# Designing a minibinder against a ketosteroid isomerase-related protein

The starting design is a 65-residue minibinder that rests two helices against a largely helical patch on a ketosteroid isomerase-related protein from Chitinophaga. Nothing here is measured: all structures and binding effects are computed predictions.

Target sequence: MSNVWKSIQDIYLALEQGNIGKIMTLIEEDTLFMLDKPLGGTYRGREGLLLLIGRFYQGGSRVSKHIVQMVSQDDRVMVSGCTEVLVNGEVIGEVPFADVWIVEDGRIVEVQLYCLDTALVSKCFL

Starting binder: SKEEFLRRFRRNVKIFKDLIERLKEEGDEEAKNIENLLKIFREGFKKEAKEEFGDDLDDFDFDNV

In silico complex, binder last:
Amino acid sequence: MSNVWKSIQDIYLALEQGNIGKIMTLIEEDTLFMLDKPLGGTYRGREGLLLLIGRFYQGGSRVSKHIVQMVSQDDRVMVSGCTEVLVNGEVIGEVPFADVWIVEDGRIVEVQLYCLDTALVSKCFL
Amino acid sequence: SKEEFLRRFRRNVKIFKDLIERLKEEGDEEAKNIENLLKIFREGFKKEAKEEFGDDLDDFDFDNV
């Protein structure tokens, strides 16, 4: 049994490593991902995860999220830090992020994804 | 175990293939992005197979599942 806190940390590490299989292992079939505007969208389960990642990898782009703070209170784990946008291995931009992970009965049921520089996100991924 | 590892690989490949097929039927250009992710996924599983099981899975065809 893995701790939800550790599972969340492992997801960010796997994203940084480009380890899609590991992320898919850590995400349950009914997990909901809600992406803040302007990108928007609601994504469900492993298929939703793939659509979400694919959206950020289009055009040769990648994203990597670096945790600065991670706190738990009640049924929530809140993660904030910096998202690096990479093209061909070169960082071309950095965007602050905040993610809210909602946990029920030891399971991740929802993630709310916030990008804190919507102008840069619109420029790069819309 | 090796059996669980390969079962997980096959299950996840099916998720990729089903999504790609659905996107193509809808005329959704995102199918190309998911095809690229599947290639990355296969390479990741080959690396994991080598790290976890050494040469035991060298004759398994990860590219044609």

On the binder's first helix, N12, I15 and F16 gather around target M24, while F16 and L19 cover target L50. Binder R22 forms a salt bridge with target E47. On the second helix, L37 nestles among five target residues, flanked by N33, I34, I40 and F41.

Each step changes the binder and compares it with the reference, the best design so far. Changes carry forward only when a variant becomes the reference.

## Step 1: I15->V, F16->D, L19->K

Problem: Binder I15 touches target M24, F16 touches M24 and L50, and L19 touches E47, L50 and L51. What follows from I15->V, F16->D and L19->K?

Solution: The combination is predicted to be damaging, and no reliable pose emerges. Two charges beside hydrophobic side chains probably cost too much, since both must shed water to pack.

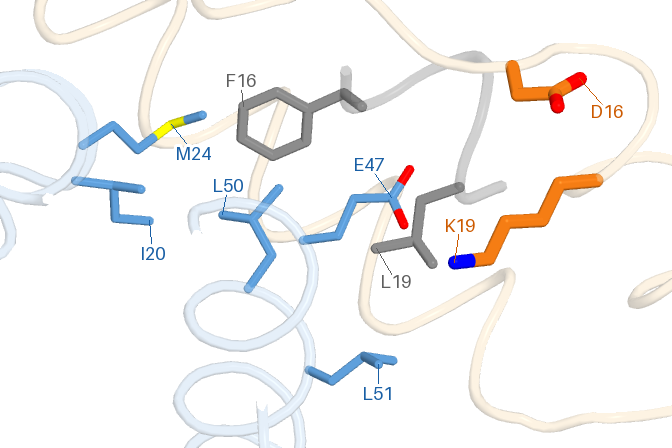
L19->K and F16->D, overlaid on the earlier pose near target M24, E47 and L50, with old side chains gray, new ones orange and target residues blue. Only one of the repeated predictions is pictured each time, with dashes for its possible hydrogen bonds; some don't hold up in repeat predictions, and the text doesn't count them.

## Step 2: I15->L, F16->M, L23->Y, N33->Q

Problem: Binder I15 and F16 share target M24, L23 grazes target L51, and N33 lies against target G54. How do I15->L, F16->M, L23->Y and N33->Q fare?

Solution: They are strongly disfavored by the calculation, which cannot place the binder with confidence. Polarity changes little, so shape may be at fault.

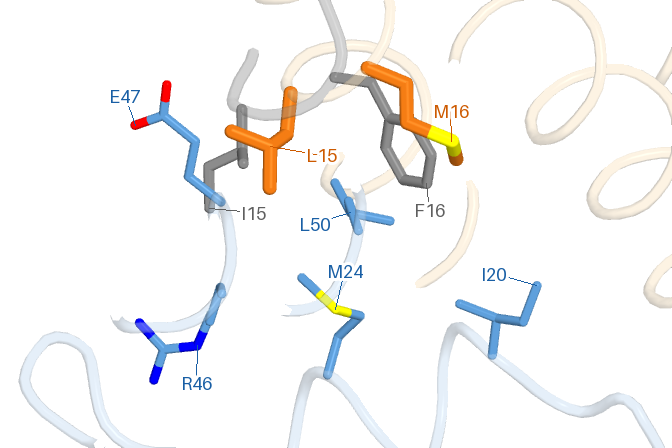
I15->L and F16->M beside target M24 and L50.

## Step 3: N12->Y, I15->W, L37->I

Problem: Binder N12 and I15 meet target M24, and L37 contacts target I20, L50, I53, G54 and Y57. What do N12->Y, I15->W and L37->I do?

Solution: The set is predicted to be very damaging, leaving the docking uncertain. Two large rings may crowd target M24, and isoleucine's earlier branch may fit poorly at 37.

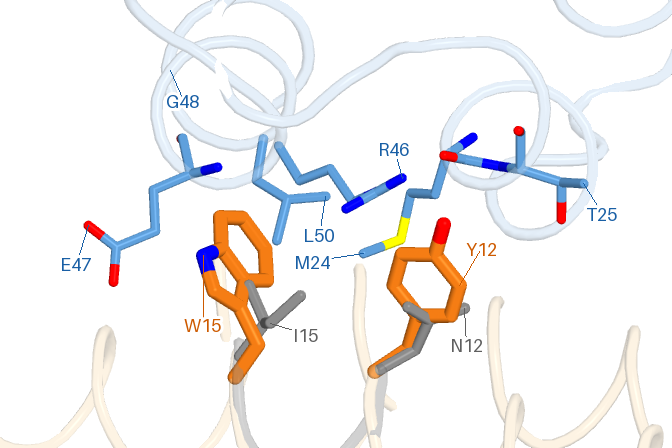
I15->W and N12->Y, overlaid on the earlier pose near target M24 and R46.

## Step 4: R11->Q, I15->L, F16->M, L19->Q

Problem: Binder R11 sits near the like-charged target R46, while I15, F16 and L19 span target M24, E47, L50 and L51. What comes of R11->Q, I15->L, F16->M and L19->Q?

Solution: The variant is heavily disfavored and has no dependable pose. Any relief of repulsion may be outweighed by putting a polar amide against two target leucines.

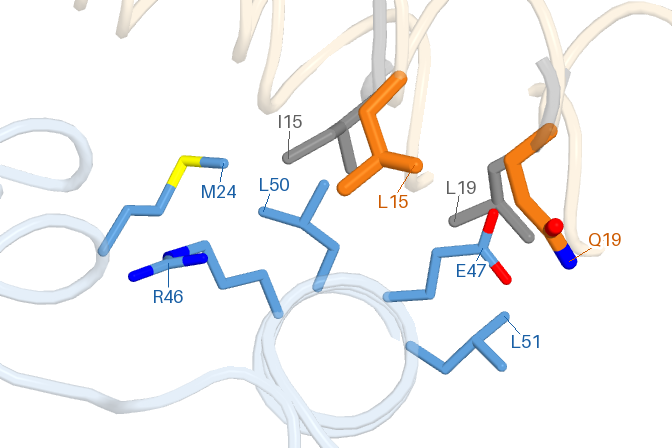
L19->Q and I15->L, overlaid on the earlier pose near target M24, L50 and L51.

## Step 5: R8->N, F16->Y, E30->P

Problem: Binder R8 brushes target T25, F16 rests on target M24 and L50, and E30 skims target L51. What is the effect of R8->N, F16->Y and E30->P?

Solution: Together they are predicted to be damaging, with no settled binding mode. Proline may disturb the second helix, or tyrosine's hydroxyl may lack a partner.

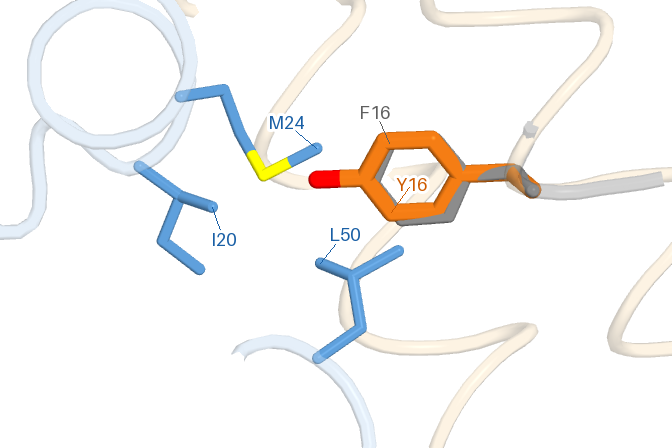
F16->Y beside target I20, M24 and L50.

## Step 6: F16->T, R22->M

Problem: Binder F16 covers target M24 and L50, and R22 pairs with target E47. How does the design respond to F16->T and R22->M?

Solution: The calculation strongly disfavors the pair and finds no convincing arrangement. Methionine cannot form the salt bridge, a plausible cost, though threonine's hydroxyl may also suit this nonpolar spot poorly.

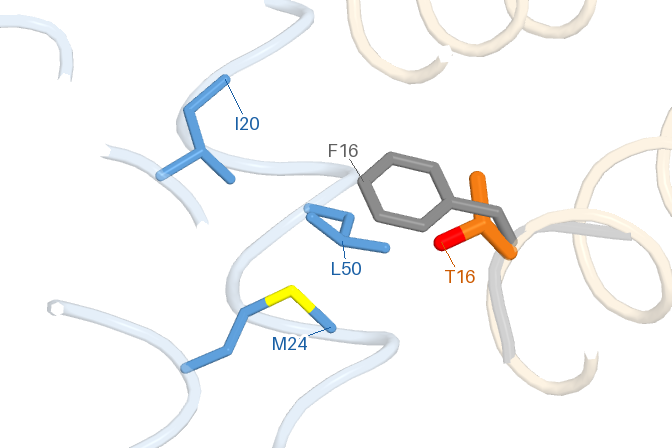
F16->T, overlaid on the earlier pose near target M24 and L50.

## Step 7: R8->K, I40->S

Problem: Binder R8 just reaches target T25, and I40 leans on target Y57. What happens with R8->K and I40->S?

Solution: The changes are predicted to be tolerated, with about the same result, and the reference stays. Neither new residue holds a steady target contact, suggesting that the old contacts contribute little.

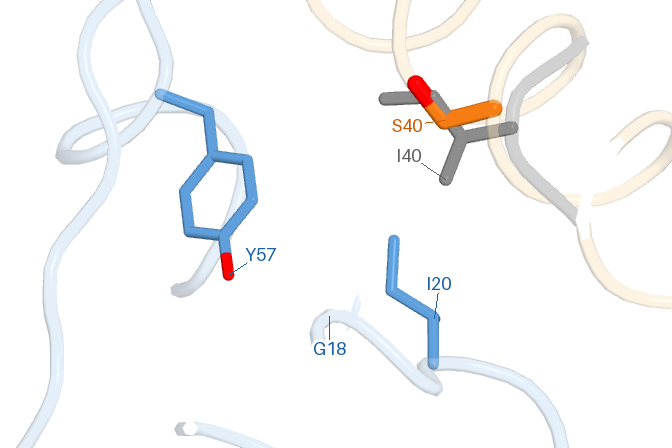
I40->S near target G18, I20 and Y57.

## Step 8: I15->V, N36->E, I40->M, G44->N

Problem: Binder I15 contacts target M24 and I40 contacts target Y57, while N36 and G44 have no steady partner. How do I15->V, N36->E, I40->M and G44->N compare?

Solution: This set is predicted to be advantageous and becomes the reference. Binder V15 touches target M24 and R46, M40 keeps target Y57, and E36 makes no lasting contact. Binder N44 hydrogen-bonds to the backbone of target G18, so a new anchor on this loop may help, although no change is isolated. The return of valine at 15 points to the charges as the trouble in step 1.

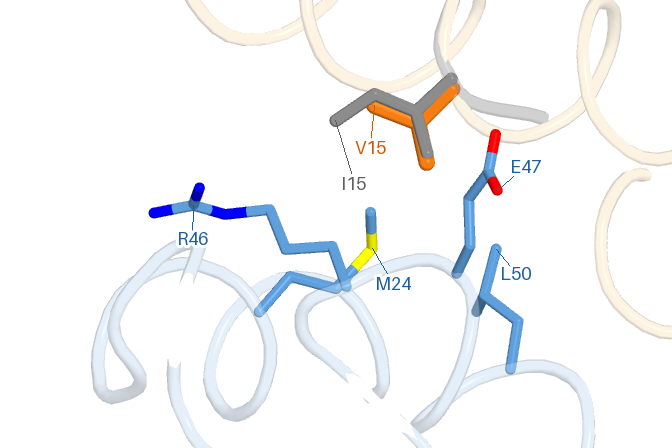
I15->V beside target M24, R46 and E47.

## Step 9: N12->V, I34->E

Problem: Binder N12 lies on target M24, and I34 on target L50 and L51. What results from N12->V and I34->E?

Solution: Predicted to be highly damaging, the pair yields no trustworthy pose. A carboxylate is probably a poor partner for two leucines, and the loss of N12 may add to the cost.

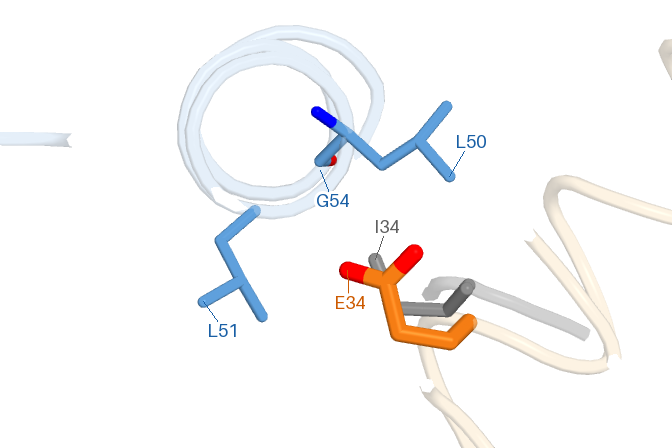
I34->E beside target L50, L51 and G54.

## Step 10: N12->E, F16->A, N33->V

Problem: Binder N12 touches target M24, F16 touches M24 and L50, and N33 touches G54. Where do N12->E, F16->A and N33->V lead?

Solution: The trio is sharply disfavored by the calculation, and its placement is unresolved. A charge against target M24 may be costly, but these three changes cannot be separated here.

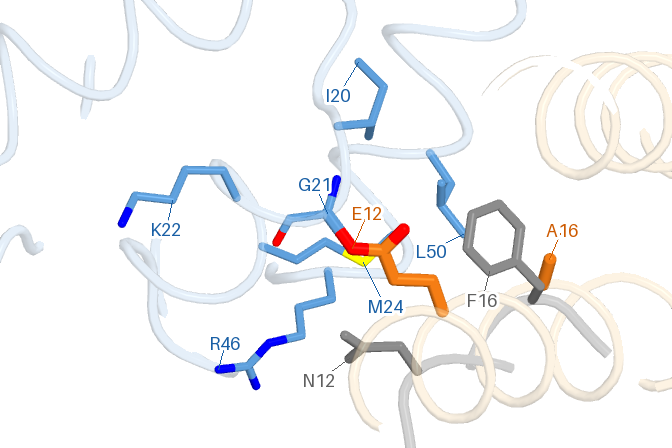
N12->E and F16->A near target M24, R46 and L50.

## Step 11: E30->R, N33->V

Problem: Binder E30 lightly touches target L51 and R55, and N33 sits on target G54. What do E30->R and N33->V bring?

Solution: The pair is strongly favored and becomes the reference. Binder R30 packs against target L51, and V33 covers target G54 and Y57. Binder M40 gains target G18, while L23 and L37 lose target L51 and L50, respectively.

Glycine leaves an open patch on a helix, which valine may cover better than asparagine. Arginine's long hydrocarbon stem could likewise suit L51, so either change may contribute.

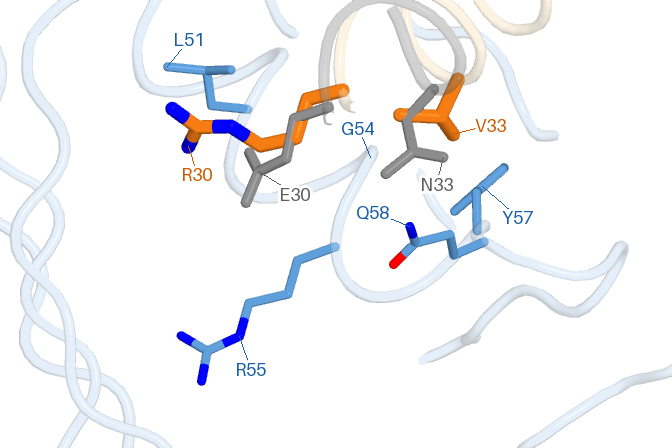
N33->V and E30->R beside target L51, G54 and Y57.

## Step 12: N12->F, V15->A, I34->T, N44->S

Problem: Binder N12 and V15 share target M24, with V15 also reaching R46 and E47. Binder I34 meets target L50 and L51, and N44 bonds to the target G18 backbone. What about N12->F, V15->A, I34->T and N44->S?

Solution: The outcome is predicted to be severely damaging, without a credible pose. Alanine and threonine offer less hydrophobic surface, and phenylalanine may crowd position 12.

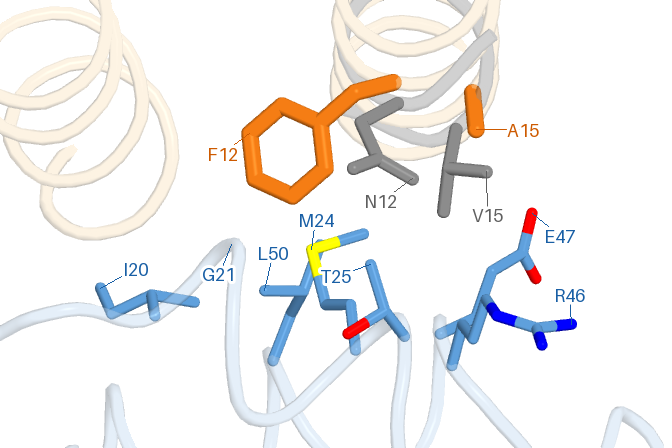
N12->F and V15->A, overlaid on the earlier pose near target M24, R46 and E47.

## Step 13: F16->A, F41->L, E43->Q

Problem: Binder F16 contacts target M24 and L50, F41 rests on target G21, and E43 has no steady partner. How do F16->A, F41->L and E43->Q perform?

Solution: The calculation favors this variant, making it the reference. Binder A16 only grazes target L50, L41 reaches target G21 and M24, and Q43 stays free. Binder L37 regains target L50 and R11 packs against target R46, while N44 loses its bond to G18.

Removing two rings may let the helices settle more snugly. With A16 and V33 both now accepted, N12->E is the likeliest culprit in step 10, though the background differs.

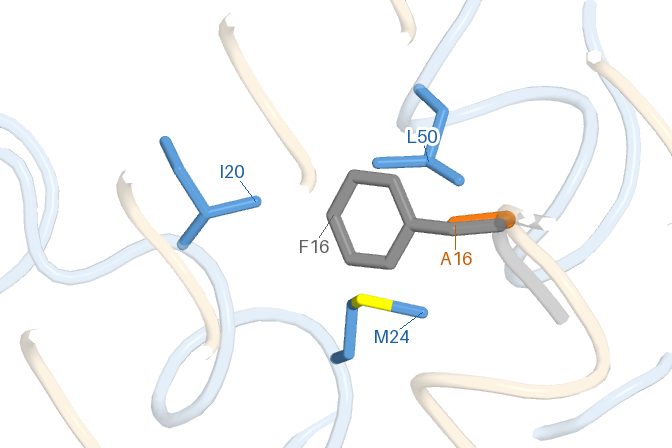
F16->A near target I20, M24 and L50.

## Step 14: R11->M, A16->I, M40->K, L41->Y

Problem: Binder R11 packs on target R46, A16 skims L50, M40 touches G18, I20 and Y57, and L41 touches G21 and M24. What follows R11->M, A16->I, M40->K and L41->Y?

Solution: These changes are predicted to be very damaging. Binder I16 gains packing on target M24 and L50, but M11 loses the target, K40 merely brushes Y57, and Y41 keeps only G21. Binder V15 and L19 lose target E47, and L37 loses L50. Renewed contacts from binder L23 and N44 apparently cannot offset this looser fit.

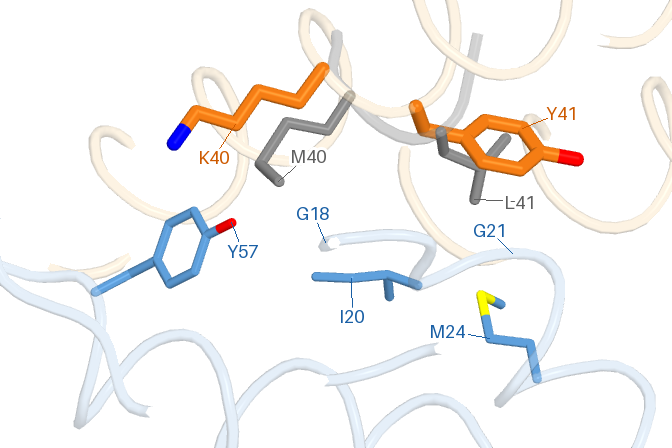
M40->K and L41->Y near target G21, M24 and Y57.

## Step 15: R11->G, L23->W, E48->I

Problem: Binder R11 adjoins target R46, L23 grazes target L51, and E48 hydrogen-bonds to target N19. What do R11->G, L23->W and E48->I produce?

Solution: The variant is strongly disfavored, with no clear docking. Isoleucine cannot make that hydrogen bond, glycine may loosen the helix, and tryptophan may be too bulky.

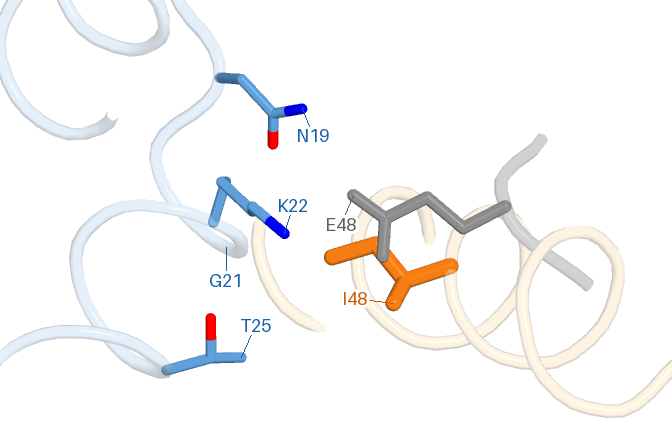
E48->I near target N19, K22 and T25.

## Step 16: R11->K, L37->F, M40->Y

Problem: Binder R11 meets target R46, L37 fits among target I20, L50, I53 and Y57, and M40 spans target G18, I20 and Y57. How do R11->K, L37->F and M40->Y turn out?

Solution: A large penalty results: the set is predicted to be damaging and gives no firm pose. Lysine preserves the charge, so suspicion falls more on two rigid rings competing around target I20.

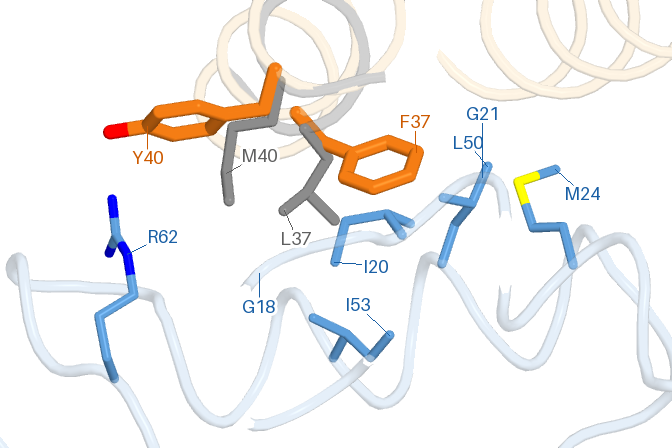
L37->F and M40->Y, overlaid on the earlier pose near target I20, L50 and I53.

## Step 17: R11->Q, L37->W, N44->Y

Problem: Binder R11 touches target R46, L37 fills its hydrophobic hollow, and N44 now contacts target N19 and bonds to the I20 backbone. What comes of R11->Q, L37->W and N44->Y?

Solution: The calculation heavily disfavors them and cannot seat the binder reliably. Tryptophan probably overfills the hollow, and tyrosine is unlikely to reproduce asparagine's short backbone bond.

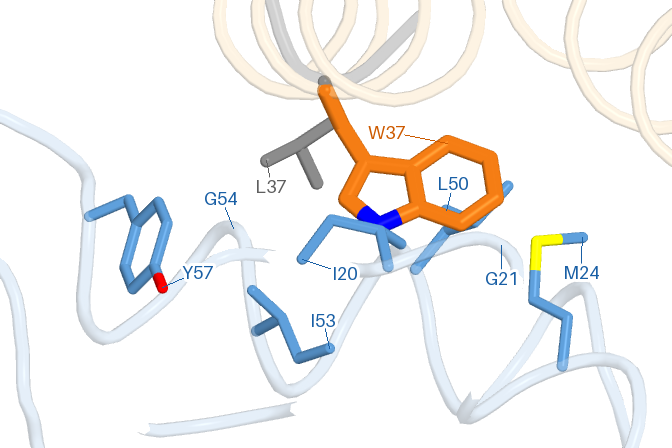
L37->W, overlaid on the earlier pose near target I20, L50, I53 and Y57.

## Step 18: R11->W, R22->H, L37->E

Problem: Binder R11 lies against target R46, R22 bridges to target E47, and L37 sits among nonpolar target side chains. What is the effect of R11->W, R22->H and L37->E?

Solution: This trio is predicted to be highly damaging, and the pose is indeterminate. Glutamate would bury a charge, while histidine, shorter and mostly neutral, probably cannot sustain the salt bridge.

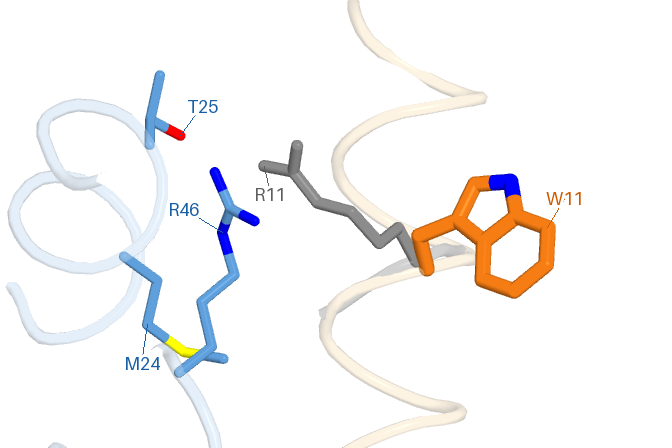
R11->W, overlaid on the earlier pose near target M24, T25 and R46.

## Step 19: R11->E, L41->F

Problem: Binder R11 packs beside target R46 despite their like charges, and L41 touches target G21 and M24. What happens with R11->E and L41->F?

Solution: The pair is strongly disfavored by the calculation. Binder E11 finds no steady contact despite its complementary charge, and F41 keeps only target G21. Binder V33 loses target Y57, M40 loses G18, and N44 shifts its backbone bond from I20 to G18. As in step 14, a ring at 41 may unsettle the packing, though R11 is lost both times too.

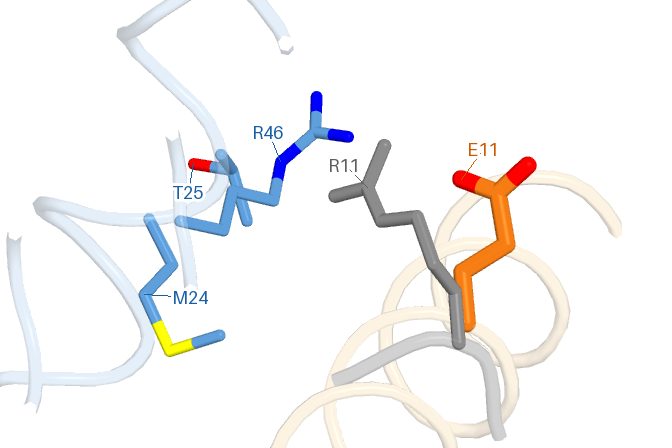
R11->E near target M24, T25 and R46.

## The final design

The best design is the reference from step 13, combining the changes of steps 8, 11 and 13. It is strongly favored over the start, and its predicted interface is confident.

Final binder: SKEEFLRRFRRNVKVAKDLIERLKEEGDERAKVIEELLKMLRQNFKKEAKEEFGDDLDDFDFDNV

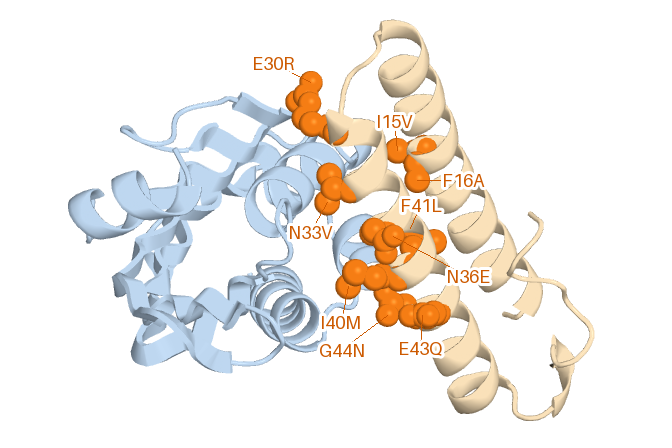
The final complex, with the target pale blue, the binder pale orange and side chains that differ from the start as orange spheres.

## What this target wants

The predictions favor modestly sized hydrophobic side chains at the center. Binder L37 fits among target I20, L50, I53 and Y57, and every variant replacing it is disfavored. Binder L19 and I34 cover target L50, V15 and L41 meet M24, V33 covers G54 and Y57, and M40 reaches G18, I20 and Y57. With leucine at 41, alanine suffices at 16.

Around this core, the predictions favor polar partners: binder R22 for target E47, N44 for the I20 backbone, and E48 for N19. They also favor keeping binder N12 against target M24 and, despite the like charges, R11 against target R46.

The modelled results argue against charges at binder positions 16, 19, 34 and 37, and against aromatic rings at 12, 37 and 41. Because changes always come in groups, these preferences are inferences about individual positions.